# A nanobody against a RelE/ParE-family toxin

The target was a toxin of the RelE/ParE family from a type II toxin-antitoxin system in Myxococcota; the sequence may cover only one domain of it. In such systems, a partner antitoxin normally holds the toxin in check.

Target sequence: MIVRFAPEARDAIREKRAWWENNRDKASSLFRDELREVVIKLRRAPREGQRYAVETGELVWRLLMPKTRTHVYYRIDAAGDVDVVTVWNAQGGTAPDFSP

The site combined a strand near the start of the toxin (Ile2 to Phe5) with neighbouring helices. It was rich in positive charge, with Arg10, Arg14, Arg17, Arg32 and Arg36 all present. Greasy patches lay between the arginines, around Ile13, Leu35, Val39 and Ile40, and Glu21 added a negative charge at one edge.

The binder was a nanobody, numbered sequentially along the chain rather than by an antibody scheme.

Starting nanobody: DVQLVESGGGLVQPGGSLRLSCAYSGSIPSGAYLDWYRQAPGKERELVAGIVRYAGSPADSTNYADSVKGRFTISRDSAKNTVYLQMNSLKPEDTAVYYCNADMFRGTIYVWYWGQGTQVTVSS

This is the structural model for those sequences.
């Protein structure tokens, strides 16, 4: 099972990694460690994530990275492969805009 | 495909110094993480030091575990495809297998690689 990252997801990951590396001395690797775990989980069992309903009716999934308080939002295509749309702060009461 | 090969481990007395090398094959893109981890017997693998060059940054960014700050220095020589860990003022608690690690995007895919490890033993 292939896990692909959209351009927005890669940019968001770069920003979050930079923040953790520059602002959390004692926990600087924590985001990377959790990202590896999420990738492993998405390769193995992408449908064990949380279904997330969007306004358009499109099915999106999400997983929590609990130590870094980050949601990973993704879609599962017809072949069963995963497209990660973005990562997003799990605290703050906001969600990404999934509009095309 | 990236291969990582560590070298430079060995036996050293407390207070001594050792320099580890991690030779890597292949192209390492901007924003890739190059790290040293270590694992002592019966313990979990832990980050020791990391180095990354962010796009648009004039210099490498480095980070260190609290237990090694001021004693260890990570550096990178891109012309030689090598990452170094200079370890000074070594203590018995630094005894571990040291692993080189790299995390990166290859296109749309997130990948990571581990080296085989090199033993460092600090003992009288």
């Amino acid at each position: 099972m292939i896990v692909r990252f959209a351009p927005e997801a890669r940019d968001a990951i770069r920003e979050k990694r930079a923040w953790w590396e520059n602002n959390r001395d004692k926990a600087s690797s924590l985001f990377r460690d959790e990202l590896r775990e999420v990738v492993i989980k998405l390769r193995r069992a992408p449908r064990e994530g949380q279904r997330y309903a969007v306004e358009t009716g499109e099915l999106v999934w999400r997983l929590l990275m609990p130590k870094t308080r980050t949601h990973v939002y993704y879609r599962i295509d017809a072949a069963g492969d995963v497209d990660v749309v973005t990562v997003w702060n799990a605290q703050g009461g906001t969600a990404p805009d999934f509009s095309p | 495909d990236v291969q990582l090969v560590e070298s430079g481990g060995g036996l050293v007395q407390p207070g001594g110094s050792l320099r580890l090398s991690c030779a890597y094959s292949g192209s390492i893109p901007s924003g890739a993480y190059l790290d040293w981890y270590r694992q002592a017997p019966g313990k979990e693998r832990e980050l020791v030091a990391g180095i990354v060059r962010y796009a648009g940054s004039p210099a490498d960014s480095t980070n260190y575990a609290d237990s090694v700050k001021g004693r260890f220095t990570i550096s990178r020589d891109s012309a030689k495809n090598t990452v170094y860990l200079q370890m000074n003022s070594l203590k018995p608690e630094d005894t571990a297998v040291y692993y080189c690690n790299a995390d990166m995007f290859r296109g749309t895919i997130y990948v990571w690689y581990w080296g085989q490890g090199t033993q460092v033993t600090v003992s009288s």

Its long third loop, CDR3, made most of the modelled contacts, helped by CDR1 and a few framework residues. Structures and outcomes alike were computed, by comparing how a prediction model rated each interface; nothing was measured. The starting nanobody was the first current lead.

## 1. Positions 31 and 108

This mutant carried two swaps: methionine in place of Gly31 in CDR1, and glutamate in place of Thr108 in CDR3. Gly31 had no steady contact with the toxin. Thr108 lay against the toxin's Arg4 and shared a backbone-to-backbone hydrogen bond with Phe5.

Predicted binding was improved, and both swaps were carried into the current lead. Met31 now rested on the toxin's Arg14, while Glu108 kept the old contacts and added a salt bridge to Arg4. Added contact area and opposite charge probably helped, but the swaps came together and their shares are unknown.

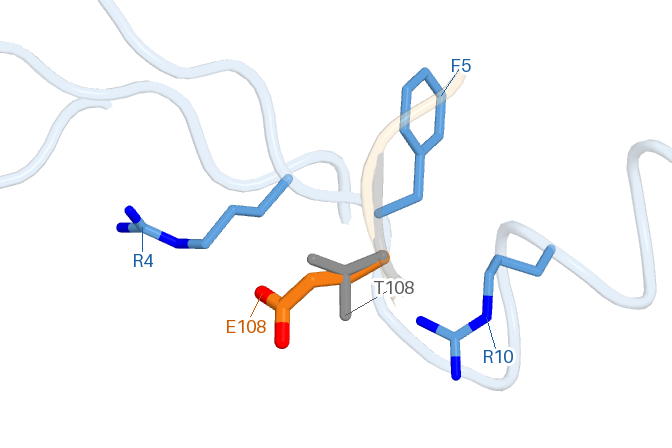
Close-up of glutamate (orange) in place of Thr108 (gray), with the toxin's Arg4, Phe5 and Arg10 in blue. Here and below, any dashes link polar atoms that lie close in one sampled model; the description keeps to bonds found in a majority of the models.

## 2. Position 105

The swap was serine in place of Phe105 in CDR3. The phenylalanine ring sat against the toxin's Phe5, Arg10 and Ile13.

Predicted binding was greatly reduced, so the current lead stayed as it was. The model gave no trustworthy placement for the mutant, so no new contacts can be described. Serine is small and polar, and probably could not replace the ring's greasy surface.

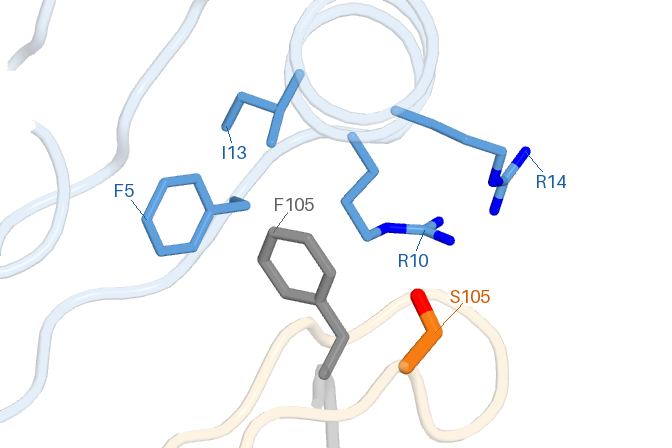
Close-up of serine in place of Phe105, with the toxin's Phe5, Arg10, Ile13 and Arg14.

## 3. Position 55

Here proline stood in place of Ala55 in CDR2, a residue without steady contact with the toxin.

Predicted binding was unchanged, and the swap was not kept. Pro55 made no steady contact either, which fits a position away from the working interface.

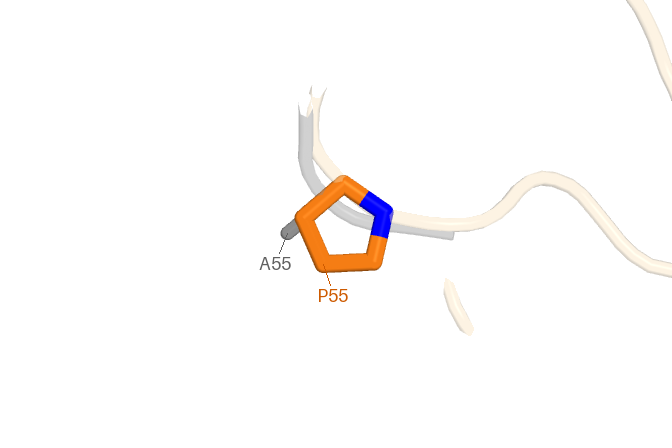
Close-up of proline in place of Ala55, where no toxin residue is close enough to be drawn.

## 4. Position 33

This mutant had tryptophan in place of Tyr33 in CDR1. The tyrosine lay against the toxin's Arg17.

The swap improved predicted binding and joined the current lead. Trp33 reached both Arg14 and Arg17, and its larger aromatic surface is the likely reason.

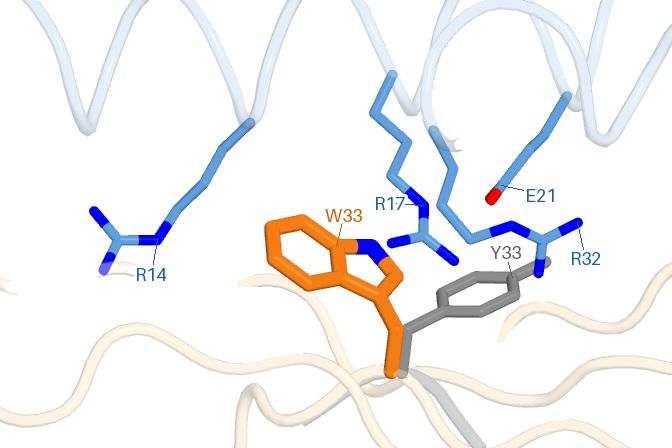
Close-up of tryptophan in place of Tyr33, with the toxin's Arg14, Arg17, Glu21 and Arg32.

## 5. Position 106

Alanine was placed in place of Arg106 in CDR3. The arginine had no steady contact with the toxin.

Predicted binding was unchanged, and the current lead was retained. Ala106 touched nothing steadily. Elsewhere, the binder's Asn101 gained a hydrogen bond to the toxin's Arg32, without a visible benefit overall.

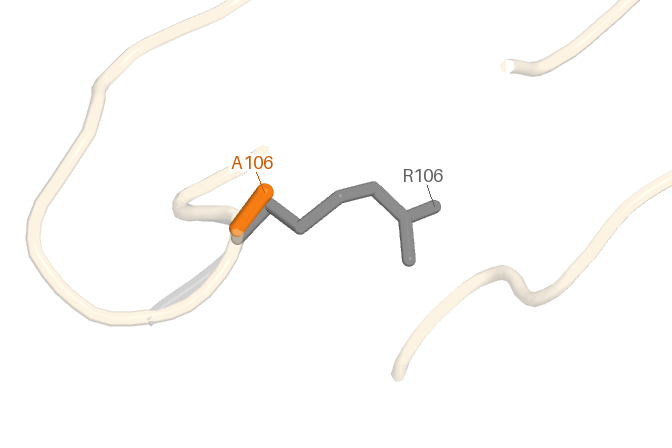
Close-up of alanine in place of Arg106, where no toxin residue is close enough to be drawn.

## 6. Position 103

The swap was phenylalanine in place of Asp103 in CDR3. The aspartate rested on the toxin's Arg32 and formed a salt bridge with Arg36.

This greatly reduced predicted binding, and the current lead stood. No reliable placement was available for Phe103. The loss of a negative charge facing two arginines is the probable cause.

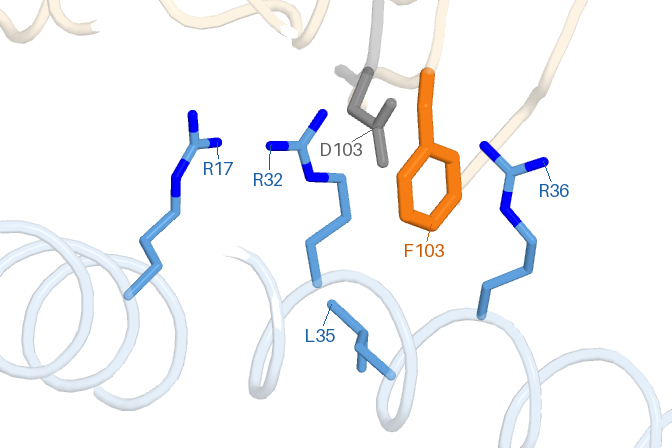
Close-up of phenylalanine in place of Asp103, with the toxin's Arg17, Arg32, Leu35 and Arg36.

## 7. Positions 106 and 112

Two swaps were combined: alanine in place of Arg106, again, and phenylalanine in place of Trp112, also in CDR3. Arg106 had no steady contact, whereas Trp112 covered the toxin's Arg36, Val39 and Ile40.

Predicted binding was unchanged, and neither swap was adopted. Phe112 touched the same three residues. Since the alanine swap alone had also been neutral, phenylalanine seems to have been an adequate aromatic stand-in.

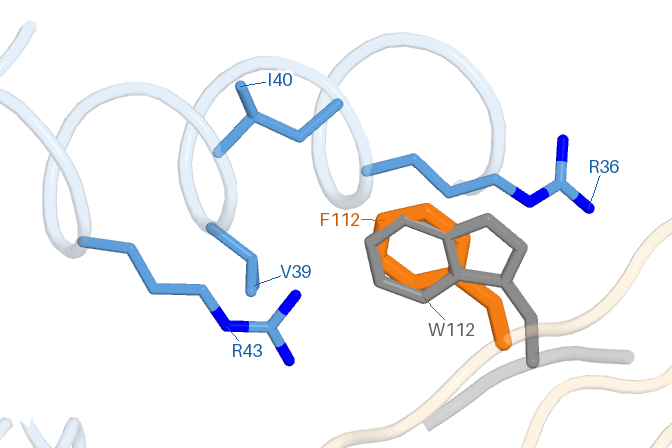
Close-up of phenylalanine in place of Trp112, with the toxin's Arg36, Val39, Ile40 and Arg43.

## 8. Position 55 again

Proline in place of Ala55 was tried once more, now beside Trp33. Ala55 still had no steady contact.

Predicted binding was again unchanged, and the current lead kept its alanine. Pro55 also found no steady partner, so the larger neighbour had not made this position matter.

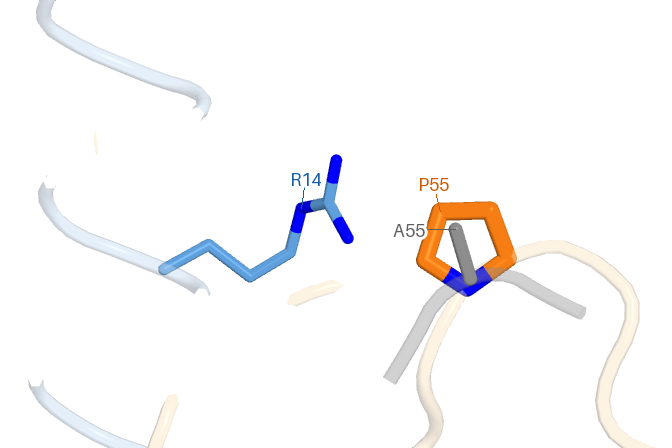
Close-up of proline in place of Ala55, with the toxin's Arg14.

## 9. Position 101

This mutant had aspartate in place of Asn101 in CDR3. The asparagine made a hydrogen bond to the toxin's Arg36.

Predicted binding was improved, and the swap entered the current lead. Asp101 formed salt bridges with both Arg32 and Arg36. A full negative charge probably suited this pair of arginines better than a neutral side chain, even though Glu108 lost its salt bridge to Arg4.

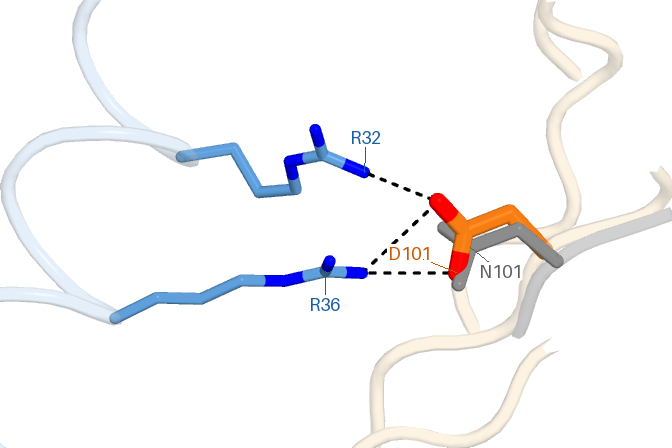
Close-up of aspartate in place of Asn101, with the toxin's Arg32 and Arg36.

## 10. Position 33 reversed

Tyrosine was put back in place of Trp33, which lay against the toxin's Arg14 and Arg17.

Predicted binding was reduced, and the current lead kept tryptophan. Tyr33 touched Arg17 and Glu21 but no longer Arg14, and the binder's Tyr54 lost its hydrogen bond to Glu21. The smaller aromatic surface is again a plausible explanation.

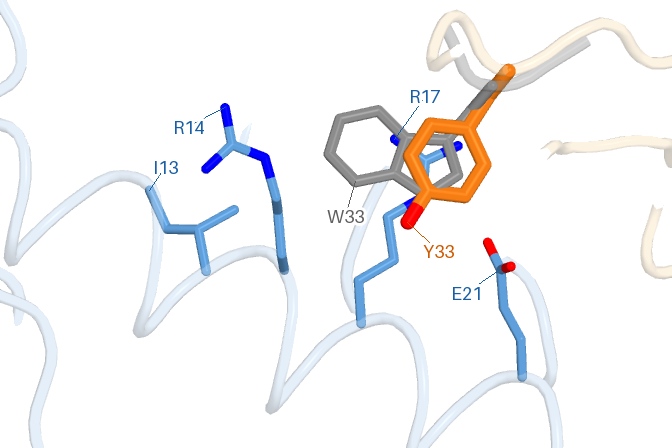
Close-up of tyrosine in place of Trp33, with the toxin's Ile13, Arg14, Arg17 and Glu21.

## 11. Position 33 without a ring

Next came valine in place of the same Trp33, with its contacts to Arg14 and Arg17.

This too reduced predicted binding, leaving the current lead in place. Val33 held on to Arg17 alone, and Tyr54 lost its contacts with the toxin's Ala18 and Glu21. Valine is smaller and has no aromatic ring, so it probably covered the arginines poorly.

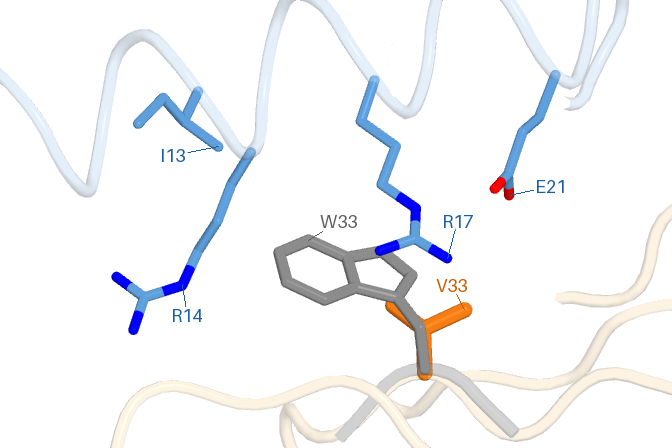
Close-up of valine in place of Trp33, with the toxin's Ile13, Arg14, Arg17 and Glu21.

## 12. Positions 109 and 110

Two neighbouring CDR3 swaps were made: leucine in place of Ile109 and tryptophan in place of Tyr110. Ile109 rested on the toxin's Arg4. Tyr110 lay against Phe5, Leu35 and Val39, and its backbone made a hydrogen bond to Arg43.

Predicted binding was reduced, and the current lead was unaltered. Leu109 still met Arg4, but Trp110 lost Val39 and the backbone bond. That loss may explain the result, though the pair cannot be separated.

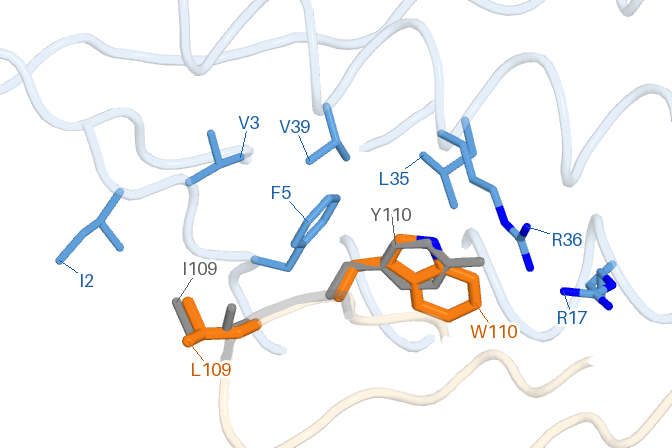
Close-up of tryptophan in place of Tyr110 and leucine in place of Ile109, with the toxin's Ile2, Val3, Phe5, Arg17, Leu35, Arg36 and Val39.

## 13. Positions 33 and 109

This mutant paired tyrosine in place of Trp33 with leucine in place of Ile109. The old residues touched Arg14 and Arg17, and Arg4, respectively.

Predicted binding was reduced, so neither swap was kept. Tyr33 retained only Arg17, and Leu109 made slight contact with Ile2, Val3 and Arg4. The tyrosine swap had already been unfavourable alone, so this result says little about leucine.

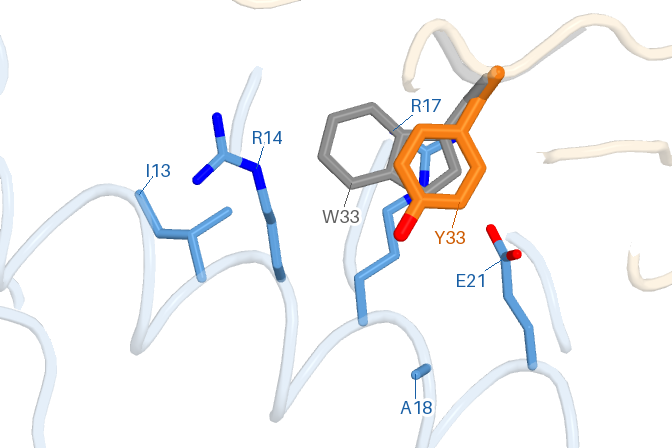
Close-up of tyrosine in place of Trp33, with the toxin's Ile13, Arg14, Arg17, Ala18 and Glu21.

## 14. Positions 101 and 105

Lysine in place of Asp101 was combined with tryptophan in place of Phe105. Asp101 held salt bridges to the toxin's Arg32 and Arg36; Phe105 covered Phe5, Arg10 and Ile13.

Predicted binding was greatly reduced, and the current lead remained. Trp105 kept all three contacts, while Lys101 sat beside Arg36, positive against positive. That repulsion is a likely contributor, but neither swap was tested alone.

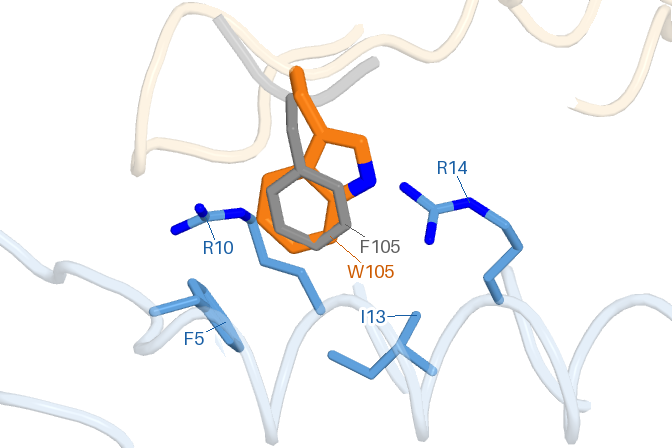
Close-up of tryptophan in place of Phe105, with the toxin's Phe5, Arg10, Ile13 and Arg14.

## 15. Position 107

The swap was glutamate in place of Gly107 in CDR3, which only grazed the toxin's Arg10.

Predicted binding was unchanged, and the current lead kept glycine. Glu107 came no closer to Arg10 in any lasting way. Glu108 regained its salt bridge to Arg4 while Tyr54 lost its hydrogen bond to Glu21; the contacts do not show whether these offset each other.

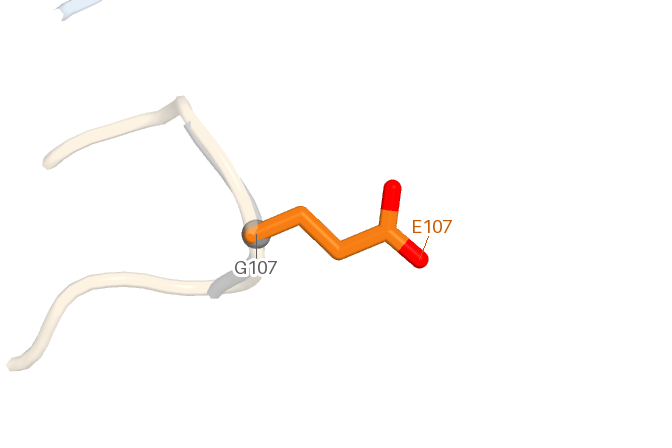
Close-up of glutamate in place of Gly107, where no toxin residue is close enough to be drawn.

## 16. Positions 54 and 102

Isoleucine in place of Tyr54 in CDR2 was joined by aspartate in place of Ala102 in CDR3. Tyr54 rested on the toxin's Ala18 and made a hydrogen bond to Glu21; Ala102 only brushed Arg36.

Predicted binding was greatly reduced, and the current lead was kept. Ile54 had no steady contact, and Asp102 gained little on Arg36. Losing tyrosine's polar, aromatic side chain may have contributed, but the two effects cannot be separated.

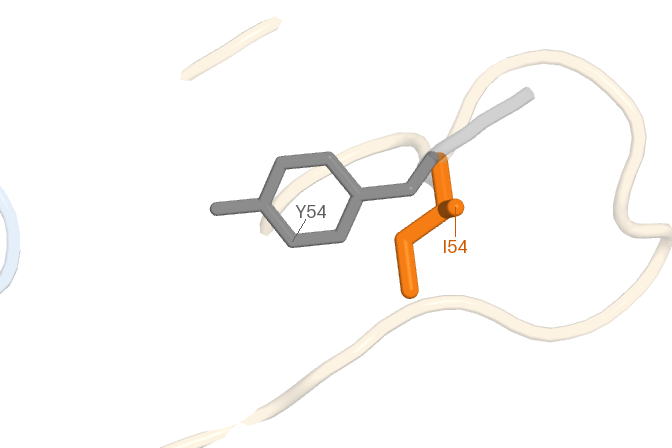
Close-up of isoleucine in place of Tyr54, with the old binder laid onto the new pose and no toxin residue close enough to be drawn.

## The final design

The overall best was the lead established by the Asn101 swap. It carried Met31, Trp33, Asp101 and Glu108, and its predicted binding was far better than that of the starting nanobody.

Final nanobody: DVQLVESGGGLVQPGGSLRLSCAYSGSIPSMAWLDWYRQAPGKERELVAGIVRYAGSPADSTNYADSVKGRFTISRDSAKNTVYLQMNSLKPEDTAVYYCDADMFRGEIYVWYWGQGTQVTVSS

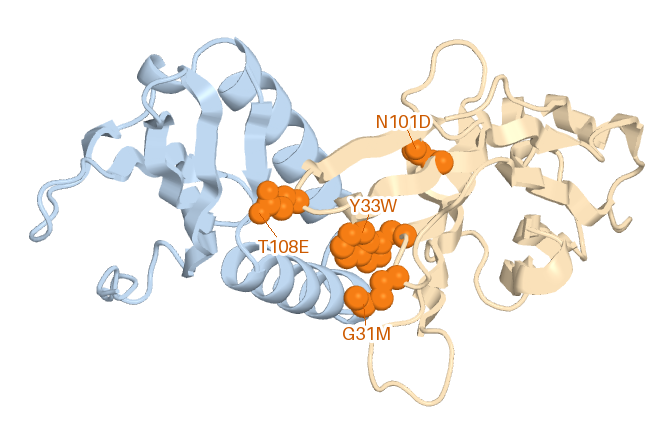
The whole final complex, with the toxin in pale blue, the binder in pale orange and the side chains that differ from the start as orange spheres.

## What this target wants from a binder

The predictions favored negative charge facing the toxin's Arg32 and Arg36. Aspartate suited binder position 101 better than asparagine, and position 103 did not tolerate phenylalanine. Lysine at 101 is best avoided, although it was tested only alongside another swap.

They also favored broad aromatic side chains. At position 33, tryptophan over Arg14 and Arg17 outdid both tyrosine and valine. Position 105 needed a large greasy side chain against Phe5, Arg10 and Ile13: serine failed there, and tryptophan remains unresolved. At 112, phenylalanine seemed able to stand in for tryptophan.

Keeping Tyr54, Ile109 and Tyr110 was the safer choice, but the evidence against their replacements came only from paired swaps. Met31 and Glu108 helped as a pair, with their separate value unknown. Positions 55, 106 and 107 offered little to gain from the swaps tried.